The target is an RWP-RK domain-containing protein from Artemisia annua.

Target sequence: MEYSKRTIKQYFHMPIKQAAKELNVGIATLTCNCRNVGIHRWPYRKLKSIQTLIDYLQVENGGAQPEKNKREILKELKEEKRQMEENPNIQLAITTRQFSQCHFKAMYEK

Starting minibinder: PEEEREIMDALAIRGSMLSEDEMYEFVRFLRERGINYPEDVARLSPLGLFNLFYEFRKAKAQQ

Computed backbone of the complex, before any changes:
Amino acid sequence: MEYSKRTIKQYFHMPIKQAAKELNVGIATLTCNCRNVGIHRWPYRKLKSIQTLIDYLQVENGGAQPEKNKREILKELKEEKRQMEENPNIQLAITTRQFSQCHFKAMYEK
Amino acid sequence: PEEEREIMDALAIRGSMLSEDEMYEFVRFLRERGINYPEDVARLSPLGLFNLFYEFRKAKAQQ
């Protein structure tokens, strides 16, 4: 069974192993299918990193300056998510990785 | 120099993707905005720190 890129894109929000299970195919089959339609890297972890930051910005009320740039940053993250869903082979933006560092370190370090 | 190093060390704890040269520029950018000591950096929320990175990059892009 071979799926279109449009169909496969609907499963990018989950790990590839789970997507294969939901599509009723083996992981090797889905991996080959992805390669055939131009998907060389499954984007789940990258999309999750972006979504984690989006979720943080939408609920964060804590900063001393919840800022003039918050709306712009949120807009840029949502656009990056859209671009990643369209082309899962791209890398996270440097700024997104930088923001993840700020967020991750603060949440998991003492 | 030593003051800048102390701020850079605090930034390293918070995580940064800047080169060493960019880090010195960023530290000076922070000092212009009243962030002069490591504890000032430690008090910033993740959004607050990233907003400063965001403004720094915008200022550099306008050069």
């Amino acid at each position: 069974m071979e799926y279109s890129k449009r169909t496969i894109k609907q499963y990018f929000h989950m790990p590839i192993k789970q997507a294969a299970k939901e599509l009723n195919v083996g992981i090797a089959t889905l991996t080959c299918n992805c390669r055939n339609v131009g998907i060389h890297r499954w984007p789940y972890r990258k999309l999750k990193s972006i979504q984690t930051l989006i979720d943080y910005l939408q609920v964060e009320n804590g900063g001393a300056q919840p800022e003039k740039n918050k709306r712009e940053i949120l807009k840029e993250l949502k656009e990056e998510k859209r671009q990643m869903e369209e082309n899962p082979n791209i890398q996270l933006a440097i700024t997104t990785r930088q923001f993840s560092q700020c967020h991750f370190k603060a949440m998991y370090e003492k | 120099p030593e003051e800048e190093r102390e701020i850079m060390d605090a930034l390293a704890i918070r995580g940064s993707m800047l080169s060493e040269d960019e880090m010195y520029e960023f530290v000076r950018f922070l000092r212009e905005r009243g962030i002069n000591y490591p504890e000032d950096v430690a008090r910033l929320s993740p959004l607050g720190l990233f907003n400063l990175f965001y403004e720094f990059r915008k200022a550099k892009a306008q050069q």

All structures here were computed, and designs were judged by their predicted interfaces, not by measured affinities.

## Design 1

Binder Met17 was changed to His and Phe50 to Tyr. Met17, in a loop, had rested against target Arg97, Gln98 and Gln101; Phe50, in helix 4, against Ile73, Thr95, Gln98 and Phe99. The result was a poorer predicted binder that could not be placed reliably. Both changes added polarity where nonpolar side chains had sat, and either could have been responsible.

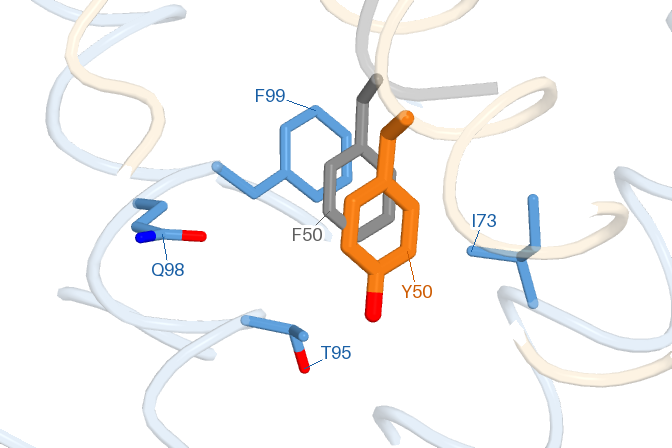
Phe50 to Tyr, with the old side chain gray, the new one orange, and target Ile73, Thr95, Gln98 and Phe99 blue. Throughout, dashed lines are the polar contacts of just the one model drawn; the text goes by what most predictions agree on, which may be fewer bonds.

## Design 2

Met17, lying along target Arg97, Gln98 and Gln101, became Asp. This made a poorer predicted binder, with an uncertain pose. Despite the nearby arginine, a short, charged side chain probably could not replace methionine's nonpolar contact.

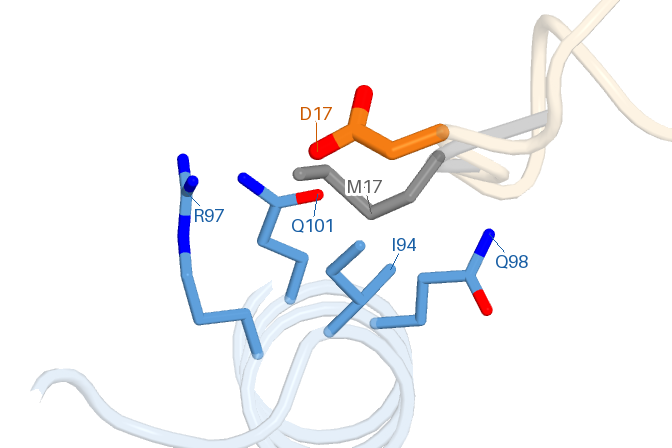
Met17 to Asp beside target Ile94, Arg97, Gln98 and Gln101.

## Design 3

Helix 4 took three changes: Leu47 to Ala, Phe50 to Leu and Tyr54 to Leu. Leu47 had touched target Tyr56, Leu57 and Lys70, and Phe50 the patch around Phe99. Tyr54 had met Asn69 and Ile73 and hydrogen-bonded to Glu76. A much poorer predicted binder emerged, without a dependable pose. Shrinking three interface residues together likely removed too much contact.

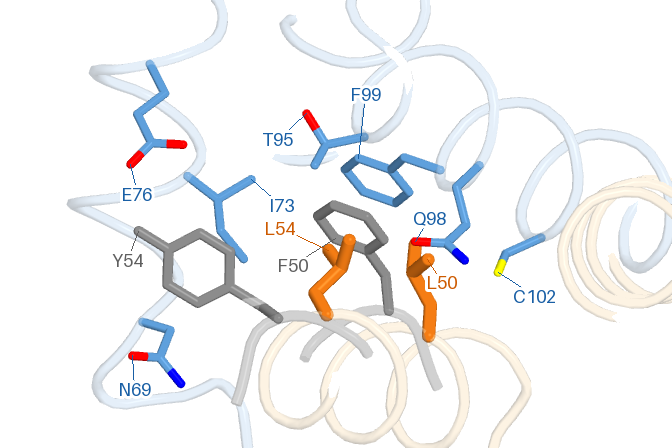
Phe50 to Leu and Tyr54 to Leu, overlaid on the earlier pose near target Ile73, Glu76 and Phe99.

## Design 4

Ile13 became Asp, Gly15 became Tyr and Arg57 became Thr. Ile13 and Gly15 had grazed the target around Lys105, while Arg57 had touched Thr95 and hydrogen-bonded to Gln98. The design was a much poorer predicted binder, and its placement was unresolved. Threonine may have lacked arginine's reach, or tyrosine may have crowded the glycine loop.

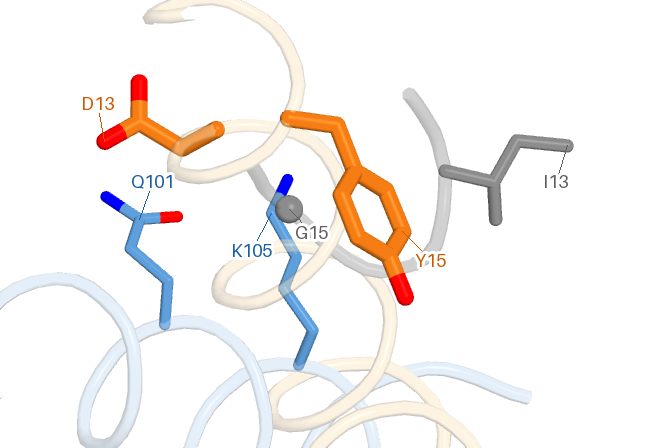
Ile13 to Asp and Gly15 to Tyr, overlaid on the earlier pose near target Gln101 and Lys105.

## Design 5

Asn51 was changed to Val and Tyr54 to Asp. Asn51 had hydrogen-bonded to Asn69 in a target loop, and Tyr54 to target Glu76. Together they gave a much poorer predicted binder with no trustworthy pose. Valine's side chain cannot hydrogen-bond, and aspartate may have been repelled by target Glu72 and Glu76.

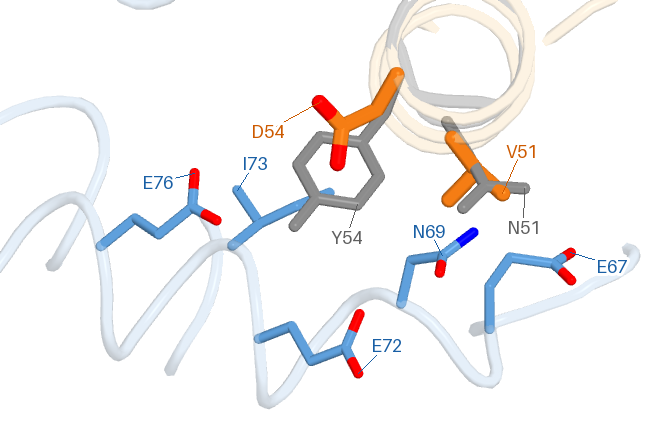
Asn51 to Val and Tyr54 to Asp, overlaid on the earlier pose near target Asn69, Glu72 and Glu76.

## Design 6

Glu55 in helix 4, which formed a salt bridge with target Lys68 and a hydrogen bond with Asn69, became Met. This was a poorer predicted binder, again without a settled pose. Methionine has similar length but no carboxylate, which suggested that the polar interactions mattered.

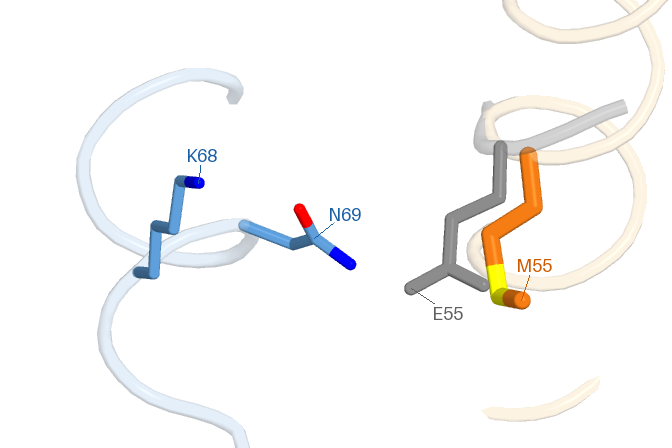
Glu55 to Met beside target Lys68 and Asn69.

## Design 7

Pro46 became Phe and Phe53 became Thr. Pro46 had nestled against target Tyr56, His103 and Ala106, and Phe53 against Gln98 and Cys102. The pair yielded a much poorer predicted binder whose position remained uncertain. Crowding at 46 and lost contact at 53 were both plausible causes.

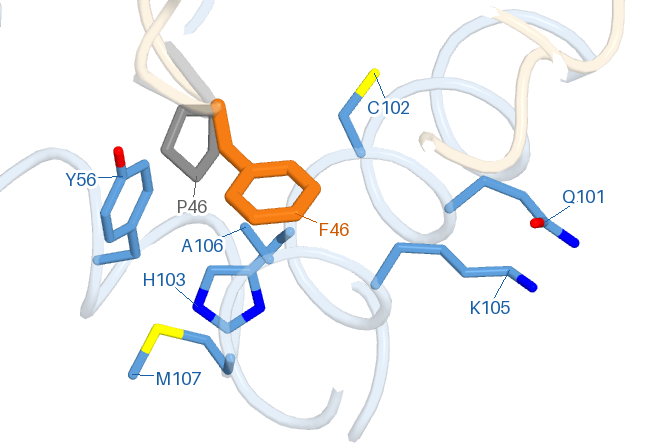
Pro46 to Phe, overlaid on the earlier pose near target Tyr56, His103 and Ala106.

## Design 8

Ala12 in helix 1 was changed to Arg, and Phe50 to Met. Ala12 had no lasting target contact; Phe50 had touched Ile73, Thr95, Gln98 and Phe99. This design was a much better predicted binder and became the template.

Arg12 made no lasting contact either, while Met50 met target Tyr56, Phe99 and His103. Binder Arg57 gained a salt bridge with target Glu76, and Tyr54 reached Glu72. Pro46 lost contact with target Tyr56 and His103, and Leu47 stopped leaning on Tyr56. Flexible methionine may have let helix 4 settle differently, though its effect was not separated from that of Arg12.

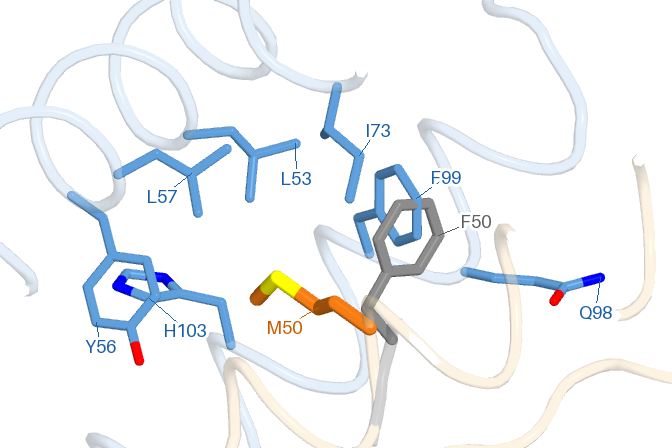
Phe50 to Met among target residues including Tyr56, Ile73, Phe99 and His103.

## Design 9

Pro38, in helix 3 and without regular target contact, became Ala. The outcome was a better predicted binder, adopted as the template. Ala38 also stayed off the interface, so contacts did not explain the gain; alanine may have suited the helix better.

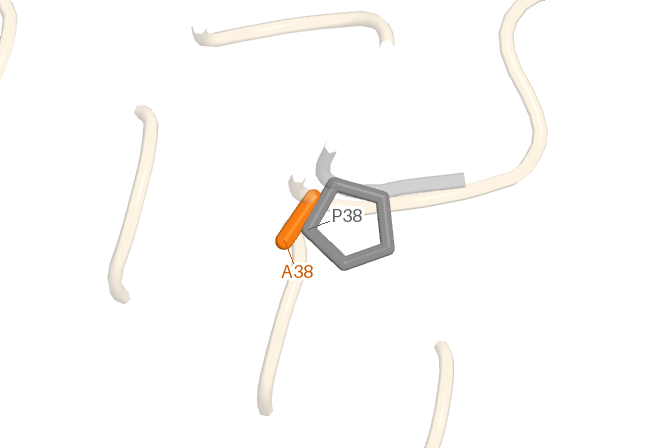
Pro38 to Ala, with no target residue close enough to draw.

## Design 10

Glu55, still paired with target Lys68 and Asn69, was changed to Ala. That left a much poorer predicted binder. Ala55 only brushed Asn69, although binder Pro46 regained target Tyr56. As with methionine, losing the salt bridge and hydrogen bond was the likely cause.

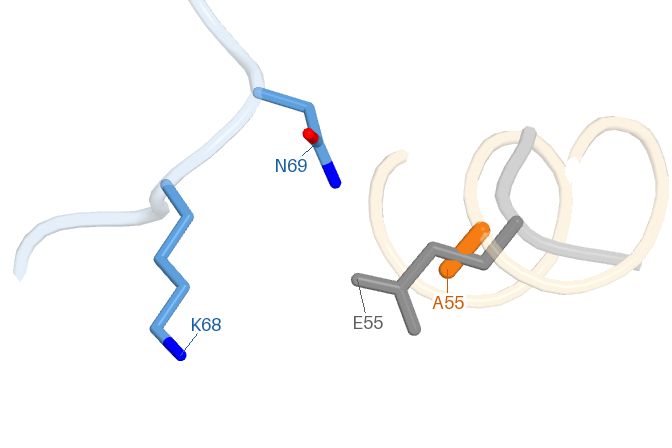
Glu55 to Ala beside target Lys68 and Asn69.

## Design 11

Glu3 became Arg, Met17 became Leu and Met23 became Ser. Only Met17 had consistently touched the target, at Arg97, Gln98 and Gln101, with a backbone hydrogen bond to Gln98. The combination was a better predicted binder and took over as the template. Leu17, also nonpolar, kept all those interactions, while Arg3 and Ser23 added none. The contacts did not reveal which change helped.

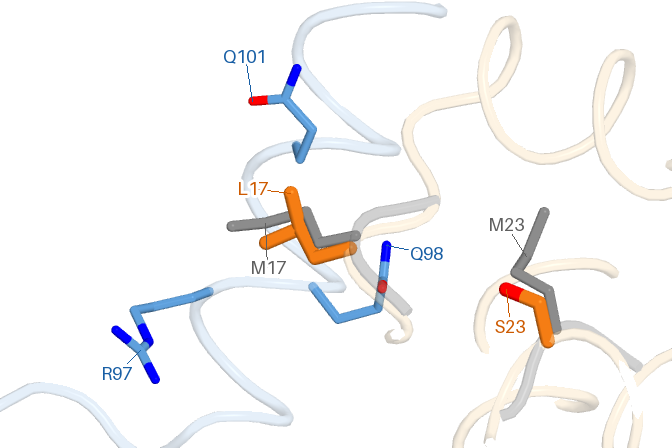
Met17 to Leu and Met23 to Ser, with target Arg97, Gln98 and Gln101.

## Design 12

Arg14 in helix 1, lightly touching target Gln101, Cys102 and Lys105, became Tyr. It proved a much poorer predicted binder. Tyr14 pressed more firmly against all three, and Met50 reached target Cys102, but binder Gly15 and Leu17 lost their backbone hydrogen bonds to target Gln98. The ring probably displaced the loop, costing more than the added contact was worth.

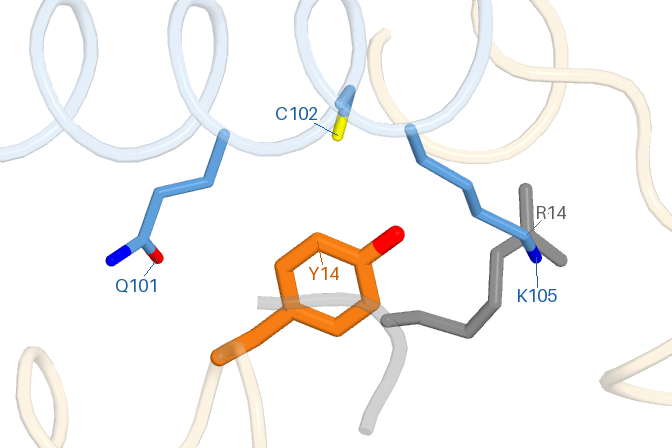
Arg14 to Tyr near target Gln101, Cys102 and Lys105, with the old binder overlaid on the new pose.

## Design 13

Leu17 was changed to Phe, Leu49 to Met and Tyr54 to His. Leu17 had lain along target Arg97, Gln98 and Gln101, and Leu49 against Cys102. Tyr54 had touched Asn69, Ile73 and Phe99 and hydrogen-bonded to Glu76. These changes produced a much poorer predicted binder.

Phe17 traded Gln101 for Ile94, Met49 kept Cys102, and binder residues 46, 47 and 50 gained contact with target Tyr56. His54 picked up Glu72 but lost Glu76 and Phe99. Its shorter reach was a plausible cause, though not tested alone.

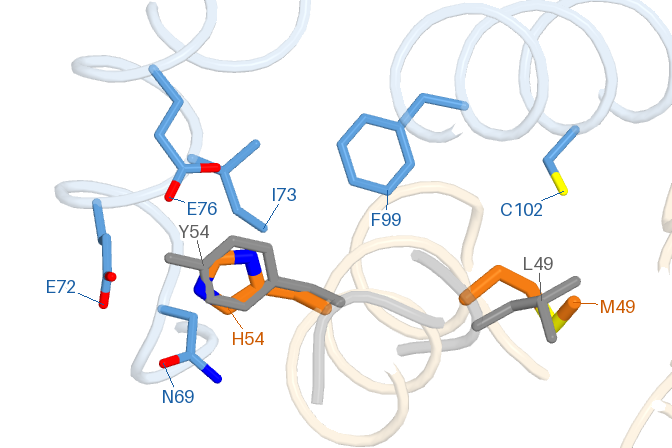
Tyr54 to His and Leu49 to Met, near target Ile73, Glu76, Phe99 and Cys102.

## Design 14

Phe53, resting on target Gln98 and Cys102, became Met. The single change made a much poorer predicted binder. Met53 kept only Gln98. Binder Leu47 and Met50 found new contacts, but Tyr54 no longer lay against target Glu76 and Phe99, and Gly15 lost its hydrogen bond to Gln98. The aromatic ring seemed to brace the surrounding interface.

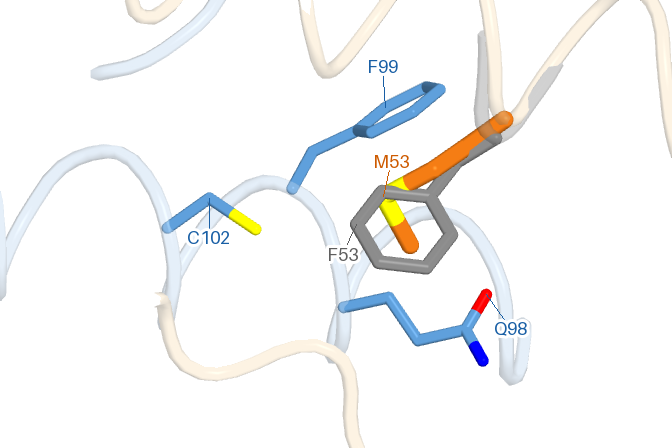
Phe53 to Met beside target Gln98, Phe99 and Cys102.

## Design 15

Ile13 in helix 1, which skimmed target Lys105, became Ala. The design was a comparable predicted binder, and the template stayed. Ala13 retained the faint contact, though binder Asn51 lost a hydrogen bond to the backbone of target Asn69. Bulk at this peripheral position apparently mattered little.

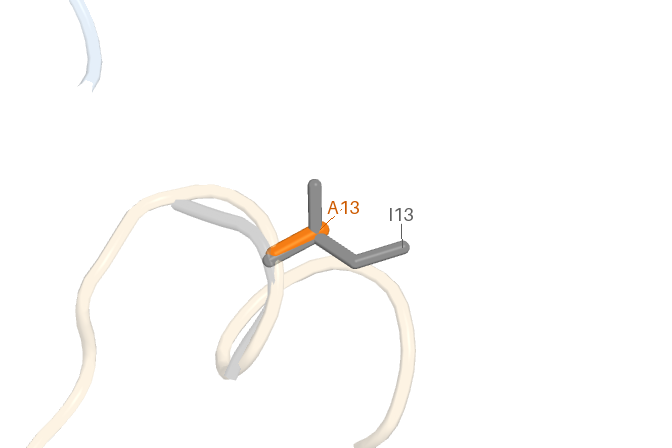
Ile13 to Ala, with no target residue near enough to show.

## Design 16

Asp9, in helix 1 with no persistent target contact, became Asn. This was neither a clearly better nor a clearly poorer predicted binder, so it was not kept. Asn9 also remained off the interface, which probably explained why the charge made little difference.

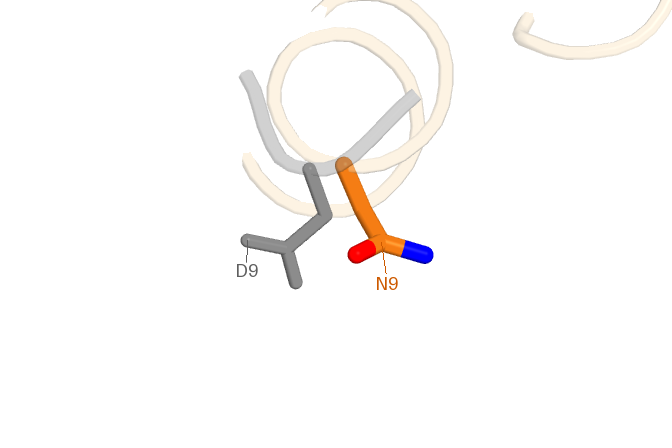
Asp9 to Asn, with no target residue within drawing range.

## What the predictions favored

Design 11 was the best overall, a much better predicted binder than the start, with a confidently modelled interface. It carried Glu3 to Arg, Ala12 to Arg, Met17 to Leu, Met23 to Ser, Pro38 to Ala and Phe50 to Met.

Final sequence: PEREREIMDALRIRGSLLSEDESYEFVRFLRERGINYAEDVARLSPLGLMNLFYEFRKAKAQQ

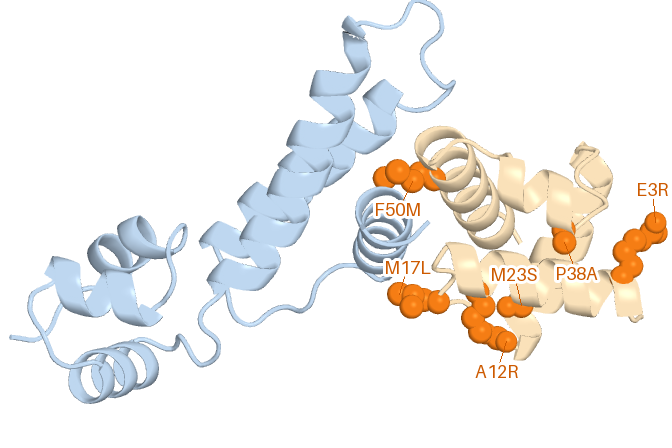
The final complex, with the target pale blue, the binder pale orange and the changed side chains as orange spheres.

Helix 4 carried most of the interface. Single changes favored an acid at binder position 55, facing target Lys68 and Asn69, and an aromatic ring at 53, against Gln98 and Cys102. Combined changes pointed less firmly to flexible, nonpolar Met50 against target Phe99, Asn51 hydrogen-bonding to Asn69, and Tyr54 spanning Ile73, Phe99 and Glu76. Binder Pro46, Leu47, Leu49 and Arg57 supplied further contact.

In the binder's loop, the predictions favored leucine or methionine at 17, with the backbones of Gly15 and Leu17 hydrogen-bonded to target Gln98. They argued against aspartate at 17, a bulky ring at 14, replacing the ring at 53 and removing the carboxylate at 55.